Researcher: The target is a nitrogen fixation protein from Alphaproteobacteria.

Target sequence: MTTRIDCPSAQPGSRTSRVFGVMTGPVSRRRVGYLTSTVEATPDLLAKSGDAKPTQVFRIAAPCAKSACRHFNGTCSLAQRVVDFLPPVVSALPPCQIRSTCRWYLEQGAEACLRCPQVTTDKADATEEEIRIADAGDNQPGPGPSGA

Starting binder: QRKILRFDLVPLEDGNYLLFIYFSKKSPPTVYIIMPELVPQAKKLLKKLIKNDIKLGGVESDEEFEEWLRQQ

Predicted starting complex, target first:
Amino acid sequence: MTTRIDCPSAQPGSRTSRVFGVMTGPVSRRRVGYLTSTVEATPDLLAKSGDAKPTQVFRIAAPCAKSACRHFNGTCSLAQRVVDFLPPVVSALPPCQIRSTCRWYLEQGAEACLRCPQVTTDKADATEEEIRIADAGDNQPGPGPSGA
Amino acid sequence: QRKILRFDLVPLEDGNYLLFIYFSKKSPPTVYIIMPELVPQAKKLLKKLIKNDIKLGGVESDEEFEEWLRQQ
Repeated sequence: MTTRIDCPSAQPGSRTSRVFGVMTGPVSRRRVGYLTSTVEATPDLLAKSGDAKPTQVFRIAAPCAKSACRHFNGTCSLAQRVVDFLPPVVSALPPCQIRSTCRWYLEQGAEACLRCPQVTTDKADATEEEIRIADAGDNQPGPGPSGA
Repeated sequence: QRKILRFDLVPLEDGNYLLFIYFSKKSPPTVYIIMPELVPQAKKLLKKLIKNDIKLGGVESDEEFEEWLRQQ
């Protein structure tokens, strides 16, 4: 089946970018609060991150860049790293509005969704391991945090 | 826990609100999704916490924060 495929950890800056979740709770235990409907990632909404980057606060969906994405080589290596290196943090699928087109779900199934709530696209004060795993938000070609 | 500088409310299409709580440090805001019925109570509480320099802590989810508001 050929459908539009979305990255669930995108950067802002696309006219088709939609916010599907917001990192809720204190900084020590952030979890995605999933919205009941997606919201356009307007400059006004994104500015609510204040002095922080929008991707530290918002989970943004945008079309998967595929071969233009650093993490894509026929499949999304970031989706694989999320499943391989992060523990599940929920016991049931979150109420996600983008699941049917989500690259991570389509490749990794429910295992990605059980881990997704802990993922911040750009985490402040991330460890080197977290940077390697969380370099998922880069839906564009170019350097990200080192994975070496 | 940290001193609350300010807060903001953003309405969502389902009638709920995003509540953004900003601290004195340069860090991401704490965010909650709250029911519209709790908005007046949240505003009153947060204004009081800011005025009295009382820090927000221990609240881990939207449900826990909303319950805390009902008890205030």

Modeller: All structures and binding effects here are computed, not measured.

Researcher: The first trial changes the binder's Phe20 to Glu, Lys26 to Val and Glu60 to Trp. Is this variant predicted to bind more strongly?

Modeller: No, it appears to bind far more weakly, with no reliable placement on the target. Phe20, on the second strand, originally rests against the target's Lys48 and Phe58. In the loops, Lys26 grazes target Asp51 and Glu60 meets target Pro26. Putting a charge in that aromatic contact may be costly, but the three substitutions cannot be separated.

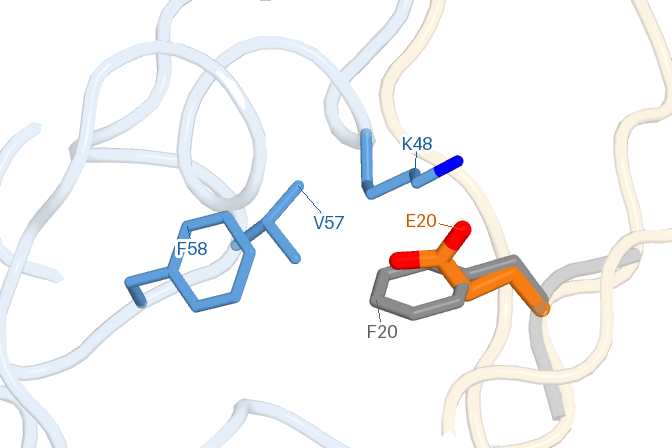
Phe20 to Glu, overlaid on the earlier pose near target Lys48, Val57 and Phe58, with the old side chain gray, the new one orange and target residues blue. Here and below, any dashes link polar atoms that lie close in one sampled model; some don't hold up in repeat predictions, and the text doesn't count them.

Researcher: Is Pro29 to Phe favourable or unfavourable?

Modeller: Strongly unfavourable, by prediction. This loop proline fits against the target's Ser49 and Val57. Phe keeps Val57 and makes a backbone hydrogen bond to target Arg30, but loses Ser49, while binder Val31 loses its backbone bond to target Gly25. The loop probably needs proline's compact, rigid ring.

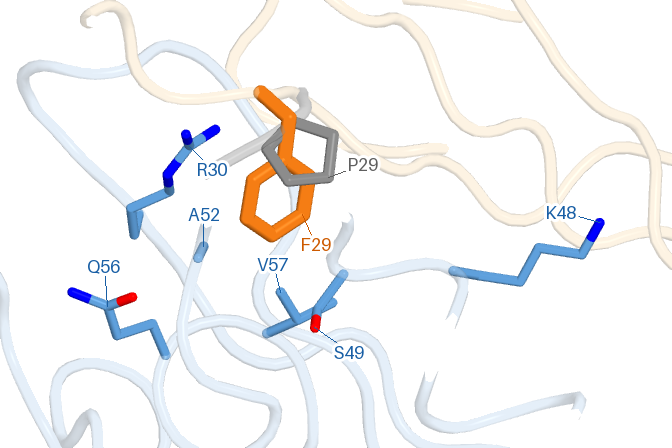
Pro29 to Phe, with target Arg30, Ser49 and Val57.

Researcher: How would binding shift with Asp62 to Ser?

Modeller: It would probably strengthen, so this becomes the incumbent. Either residue, in the second helix, only brushes target Thr24. Elsewhere, binder Thr30 gains contact with Thr24 and hydrogen bonds to the target's Gly25 backbone and Arg30, while Val31 loses its Gly25 bond. The benefit may be indirect.

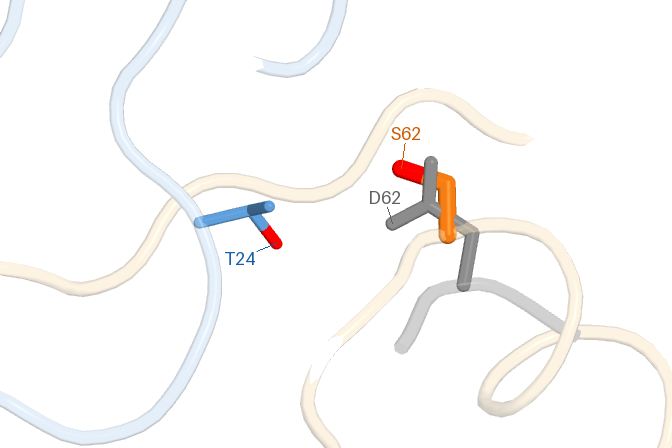
Asp62 to Ser, beside target Thr24.

Researcher: Leu45 to Val in the binder: keep or toss?

Modeller: Either; predicted binding is about the same, and the incumbent stays. Neither residue, in the first helix, makes lasting contact with the target. Binder Tyr32 gains contact with target Thr24, to no evident benefit.

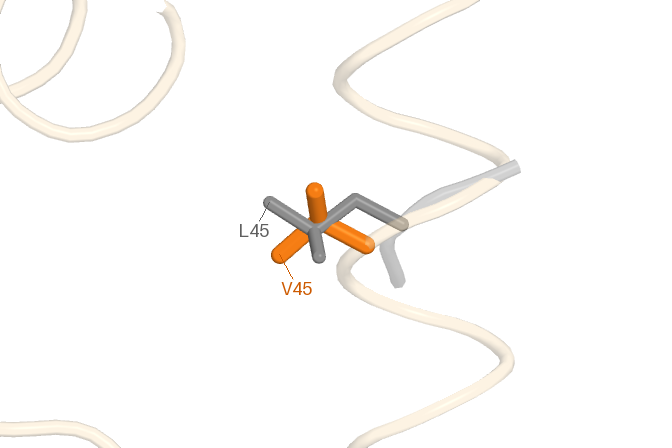
Binder Leu45 to Val, with no target residue close enough to draw.

Researcher: Do Arg2 to Gly, Leu18 to Ile and Lys25 to His together sacrifice binding strength?

Modeller: No, predicted strength is preserved, though the incumbent stands. On the second strand, Ile18 meets target Val22 more lightly than Leu. Loop positions 2 and 25 lose faint contacts with target Val27 and Asp51. Binder Thr30 loses its new contacts, but Val31 regains its Gly25 bond and Glu13 bonds to target Ser37, perhaps compensating.

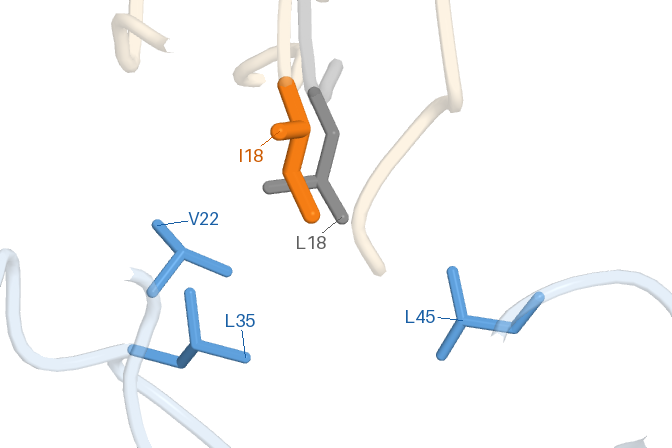
Leu18 to Ile, with target Val22, Leu35 and Leu45.

Researcher: Rate Arg2 to Met, Val31 to Glu and Ile33 to Leu for affinity.

Modeller: Most likely negative, by a wide margin. Val31 and Ile33, on the third strand, both cover target Val22. Glu31 keeps that contact and the backbone pairing with target Met23, but brings a charge against Val22 and Val57. Leu33 keeps target Leu35 while losing Val22 and Gly33. Met2 gains firmer contact with target Val27. I suspect the disturbed hydrophobic patch, though no substitution is isolated.

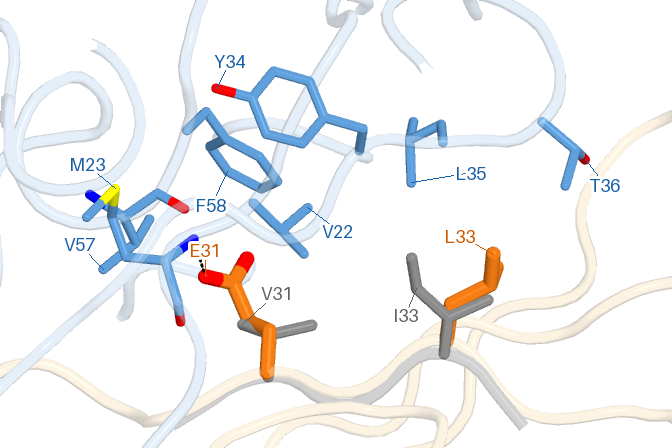
Val31 to Glu and Ile33 to Leu, with target Val22, Met23, Leu35 and Val57.

Researcher: Is a variant with Gly58 to Val, Val59 to Pro and Ser61 to Asn predicted to bind more strongly?

Modeller: Yes, it appears to, and becomes the incumbent, retaining Ser62. In this binder loop, Gly58 only grazes target Pro26, whereas Val lies against both Gly25 and Pro26. Position 59 still skims those two, and position 61 skims target Thr24. Added nonpolar contact and a stiffer loop could both help, so credit goes to the set.

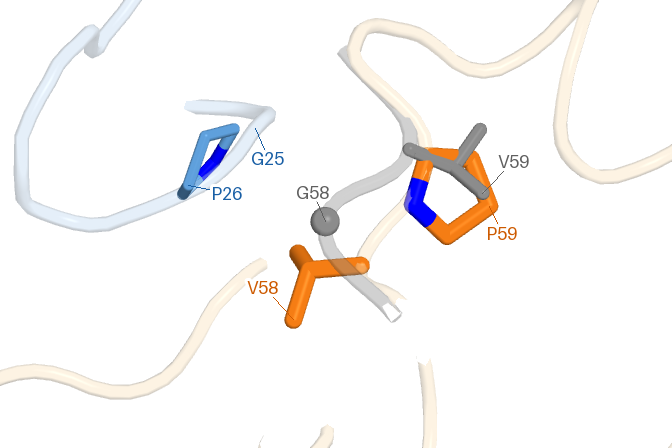
Gly58 to Val and Val59 to Pro, with target Gly25 and Pro26.

Researcher: Is Glu60 to Asp favourable or unfavourable?

Modeller: Neither; it looks neutral in the predictions and is not carried forward. Asp keeps the loop's backbone hydrogen bond to target Thr24 and adds a salt bridge with target Arg29. Water may compete for that charge pair, leaving little net gain.

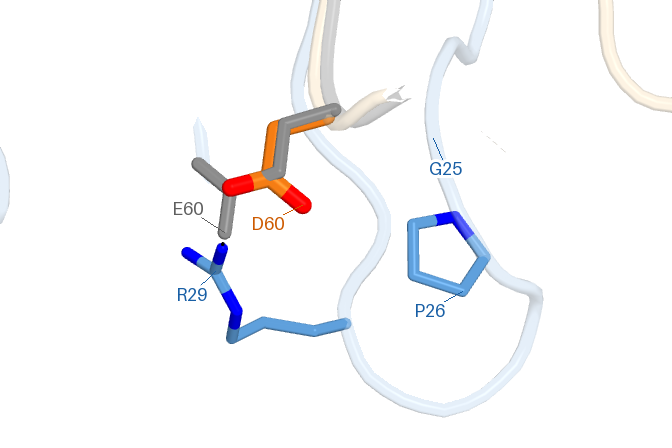
Glu60 to Asp, with target Gly25, Pro26 and Arg29.

Researcher: How would binding shift with Arg2 to Met, Leu12 to Met and Leu18 to Phe?

Modeller: It would probably not shift, so the incumbent stays. Phe18 reaches beyond target Val22 to Leu35, Val39 and Leu45, while binder Ile33 loses target Gly33. Positions 2 and 12 remain marginal. The patch seems to accommodate a larger hydrophobic residue without rewarding it.

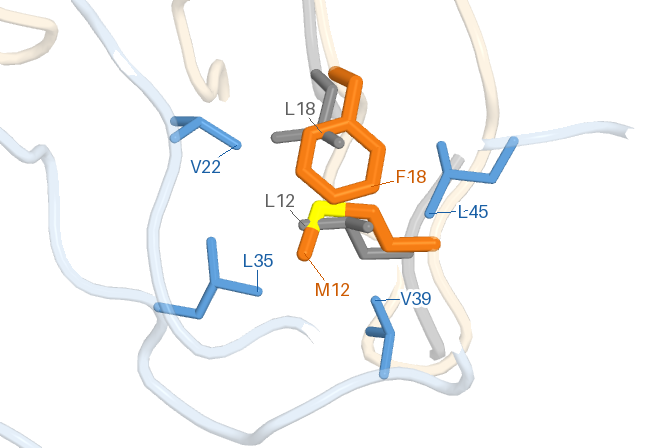
Leu18 to Phe and Leu12 to Met, with target Val22, Leu35, Val39 and Leu45.

Researcher: Val58 to Ile, Glu60 to Asp and Glu66 to Gln: keep or toss?

Modeller: Either; predicted binding is unaffected, and the incumbent remains. Ile58 covers target Gly25 and Pro26 as Val does, and Asp60 again pairs with target Arg29. Position 66, in the second helix, stays off the interface. Binder Ile33 again loses target Gly33.

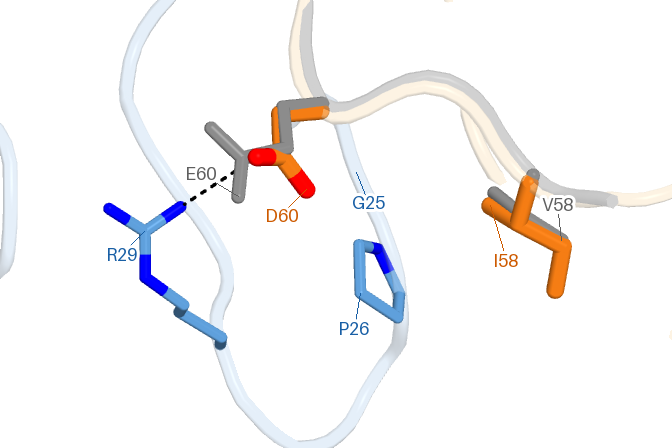
Glu60 to Asp and Val58 to Ile, with target Gly25, Pro26 and Arg29.

Researcher: Does Leu18 to Glu sacrifice binding strength?

Modeller: Yes, a great deal of predicted strength is lost. The binder adopts a different pose, with Glu18 forming a salt bridge to target Arg29 instead of covering Val22. Since variants with Ile or Phe here hold up, the likely problem is burying a carboxylate against a hydrophobic surface.

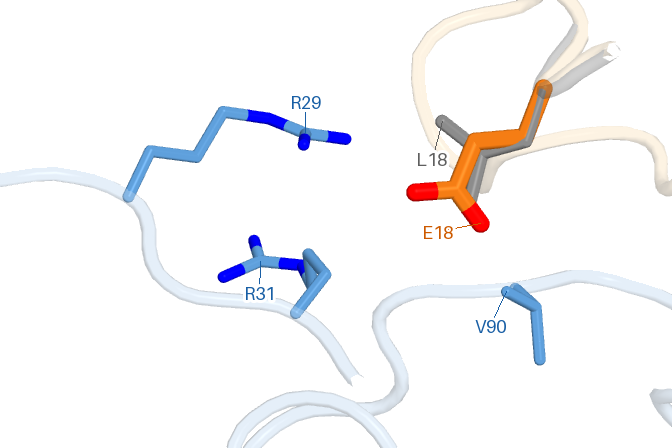
Leu18 to Glu, with the old binder overlaid on the new pose near target Arg29, Arg31 and Val90.

Researcher: Rate Pro28 to Tyr for affinity.

Modeller: Negative, most likely. Pro28 sits against the target's Ala52 and Gln56, and its backbone hydrogen-bonds to target Arg30. Tyr touches all three and reaches target Ala124, but loses the hydrogen bond. Loop shape seems to matter more than extra surface.

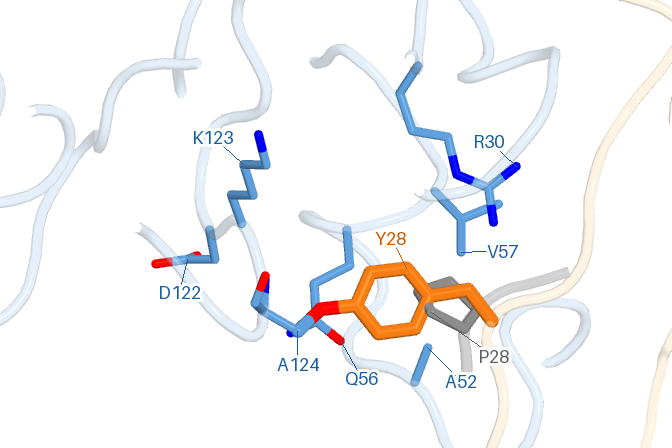
Pro28 to Tyr, with target Arg30, Ala52, Gln56 and Ala124.

Researcher: Is the Asp14 to Ser variant predicted to bind more strongly?

Modeller: No, it appears comparable, and Asp stays. This loop residue hydrogen-bonds to target Thr36, whereas Ser only brushes Thr36 and Ser37. Binder Tyr32 also gains contact with target Thr24. The hydrogen bond looks dispensable.

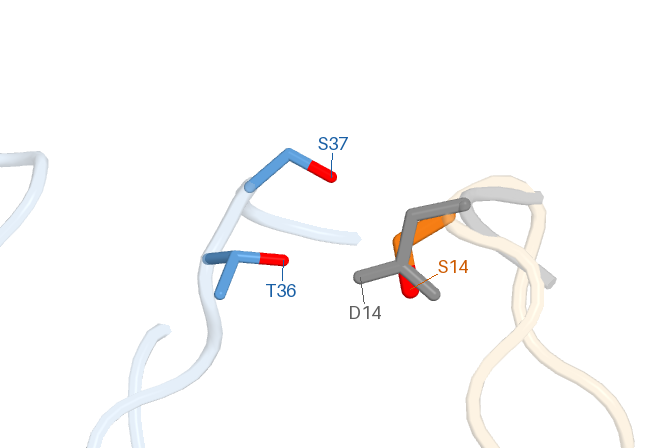
Asp14 to Ser, with target Thr36 and Ser37.

Researcher: Are Asp14 to Gln, Phe20 to Arg and Glu60 to Asp together favourable or unfavourable?

Modeller: Strongly unfavourable, by prediction. Arg20 bonds to the target's Lys48 backbone but gives up Phe's snug fit against Lys48 and Phe58. The binder's Asp8 loses its salt bridge to Lys48, and its Tyr22 loses hold of that lysine too. Gln14 switches to target Ser37, and Asp60 trades the bond to target Thr24 for a salt bridge to Arg29. Disruption around Lys48 is the likeliest cause.

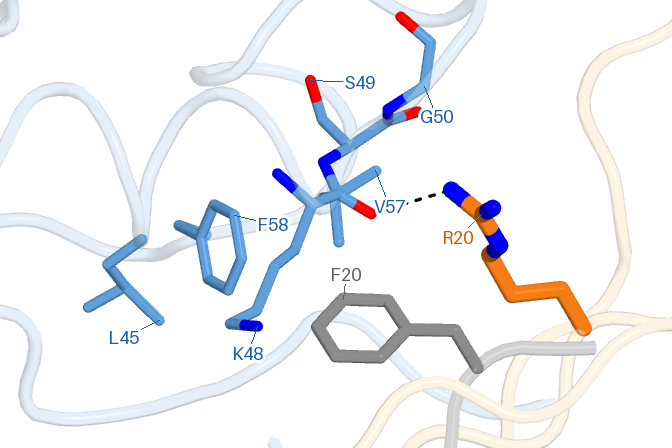
Phe20 to Arg, with target Leu45, Lys48 and Phe58.

Researcher: How would binding shift with Asp14 to Gln alone?

Modeller: It would probably not shift, and the incumbent stays. Gln replaces the bond to target Thr36 with bonds to Ser37, including its backbone. With Asp60 also neutral alone, this points to Arg20 as the cause of the previous loss.

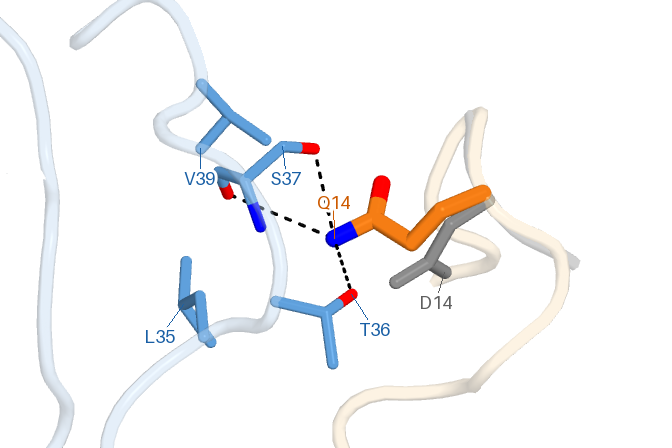
Asp14 to Gln, with target Thr36 and Ser37.

Researcher: Thr30 to Ser, Leu56 to Phe and Asn61 to Ser: keep or toss?

Modeller: Either; predicted binding is about level, so the incumbent holds. On the third strand, Ser30 keeps the hydrogen bond to the target's Gly25 backbone but loses the Arg30 bond and the close fit against Thr24 and Gly25. Binder Tyr32 picks up Thr24. Position 56 makes no lasting contact, and position 61 remains peripheral, suggesting Asn61 is not essential.

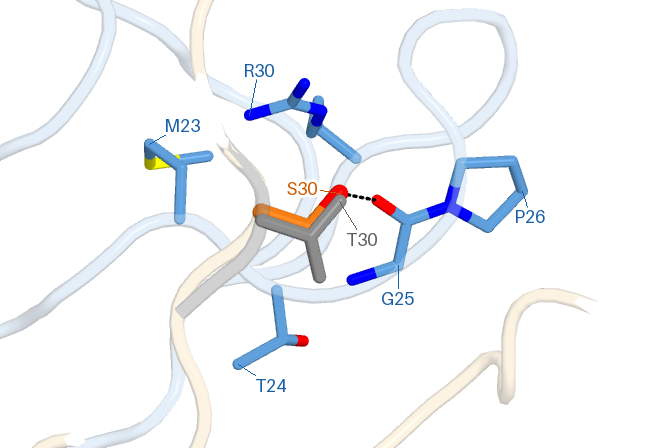
Thr30 to Ser, with target Thr24, Gly25 and Arg30.

Researcher: Which design is best overall?

Modeller: The one combining Asp62 to Ser, Gly58 to Val, Val59 to Pro and Ser61 to Asn. It is predicted to bind better than the starting design, with a confidently modelled interface.

Final binder: QRKILRFDLVPLEDGNYLLFIYFSKKSPPTVYIIMPELVPQAKKLLKKLIKNDIKLGVPENSEEFEEWLRQQ

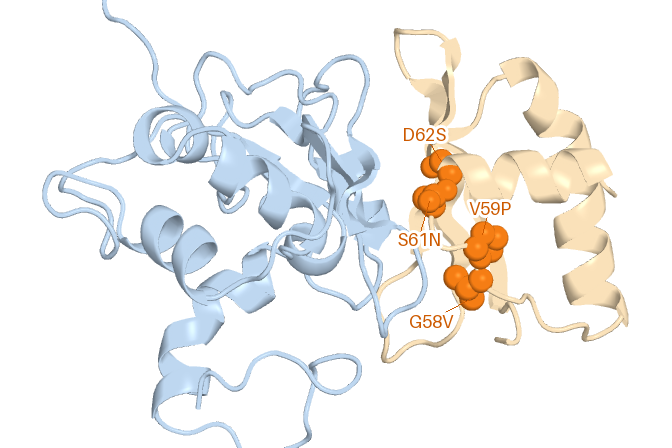
The final complex, with the target pale blue, the binder pale orange and side chains that differ from the start as orange spheres.

Researcher: What does this target want from a binder?

Modeller: The predictions favour hydrophobic side chains at binder positions 18, 31 and 33, covering the target's Val22 and Leu35, with the third strand's backbone paired to target Met23. They favour Phe20 against target Lys48 and Phe58, with binder Asp8, Val10 and Tyr22 also holding that lysine. Prolines suit binder positions 28 and 29, and Val or Ile at 58 suits target Gly25 and Pro26, alongside Pro59 and Ser62.

Binder position 14 accepts several polar residues, and a salt bridge from position 60 brings no predicted gain. Avoid charge at position 18, and probably at 20 and 31, and avoid bulky aromatics in place of the prolines at 28 and 29.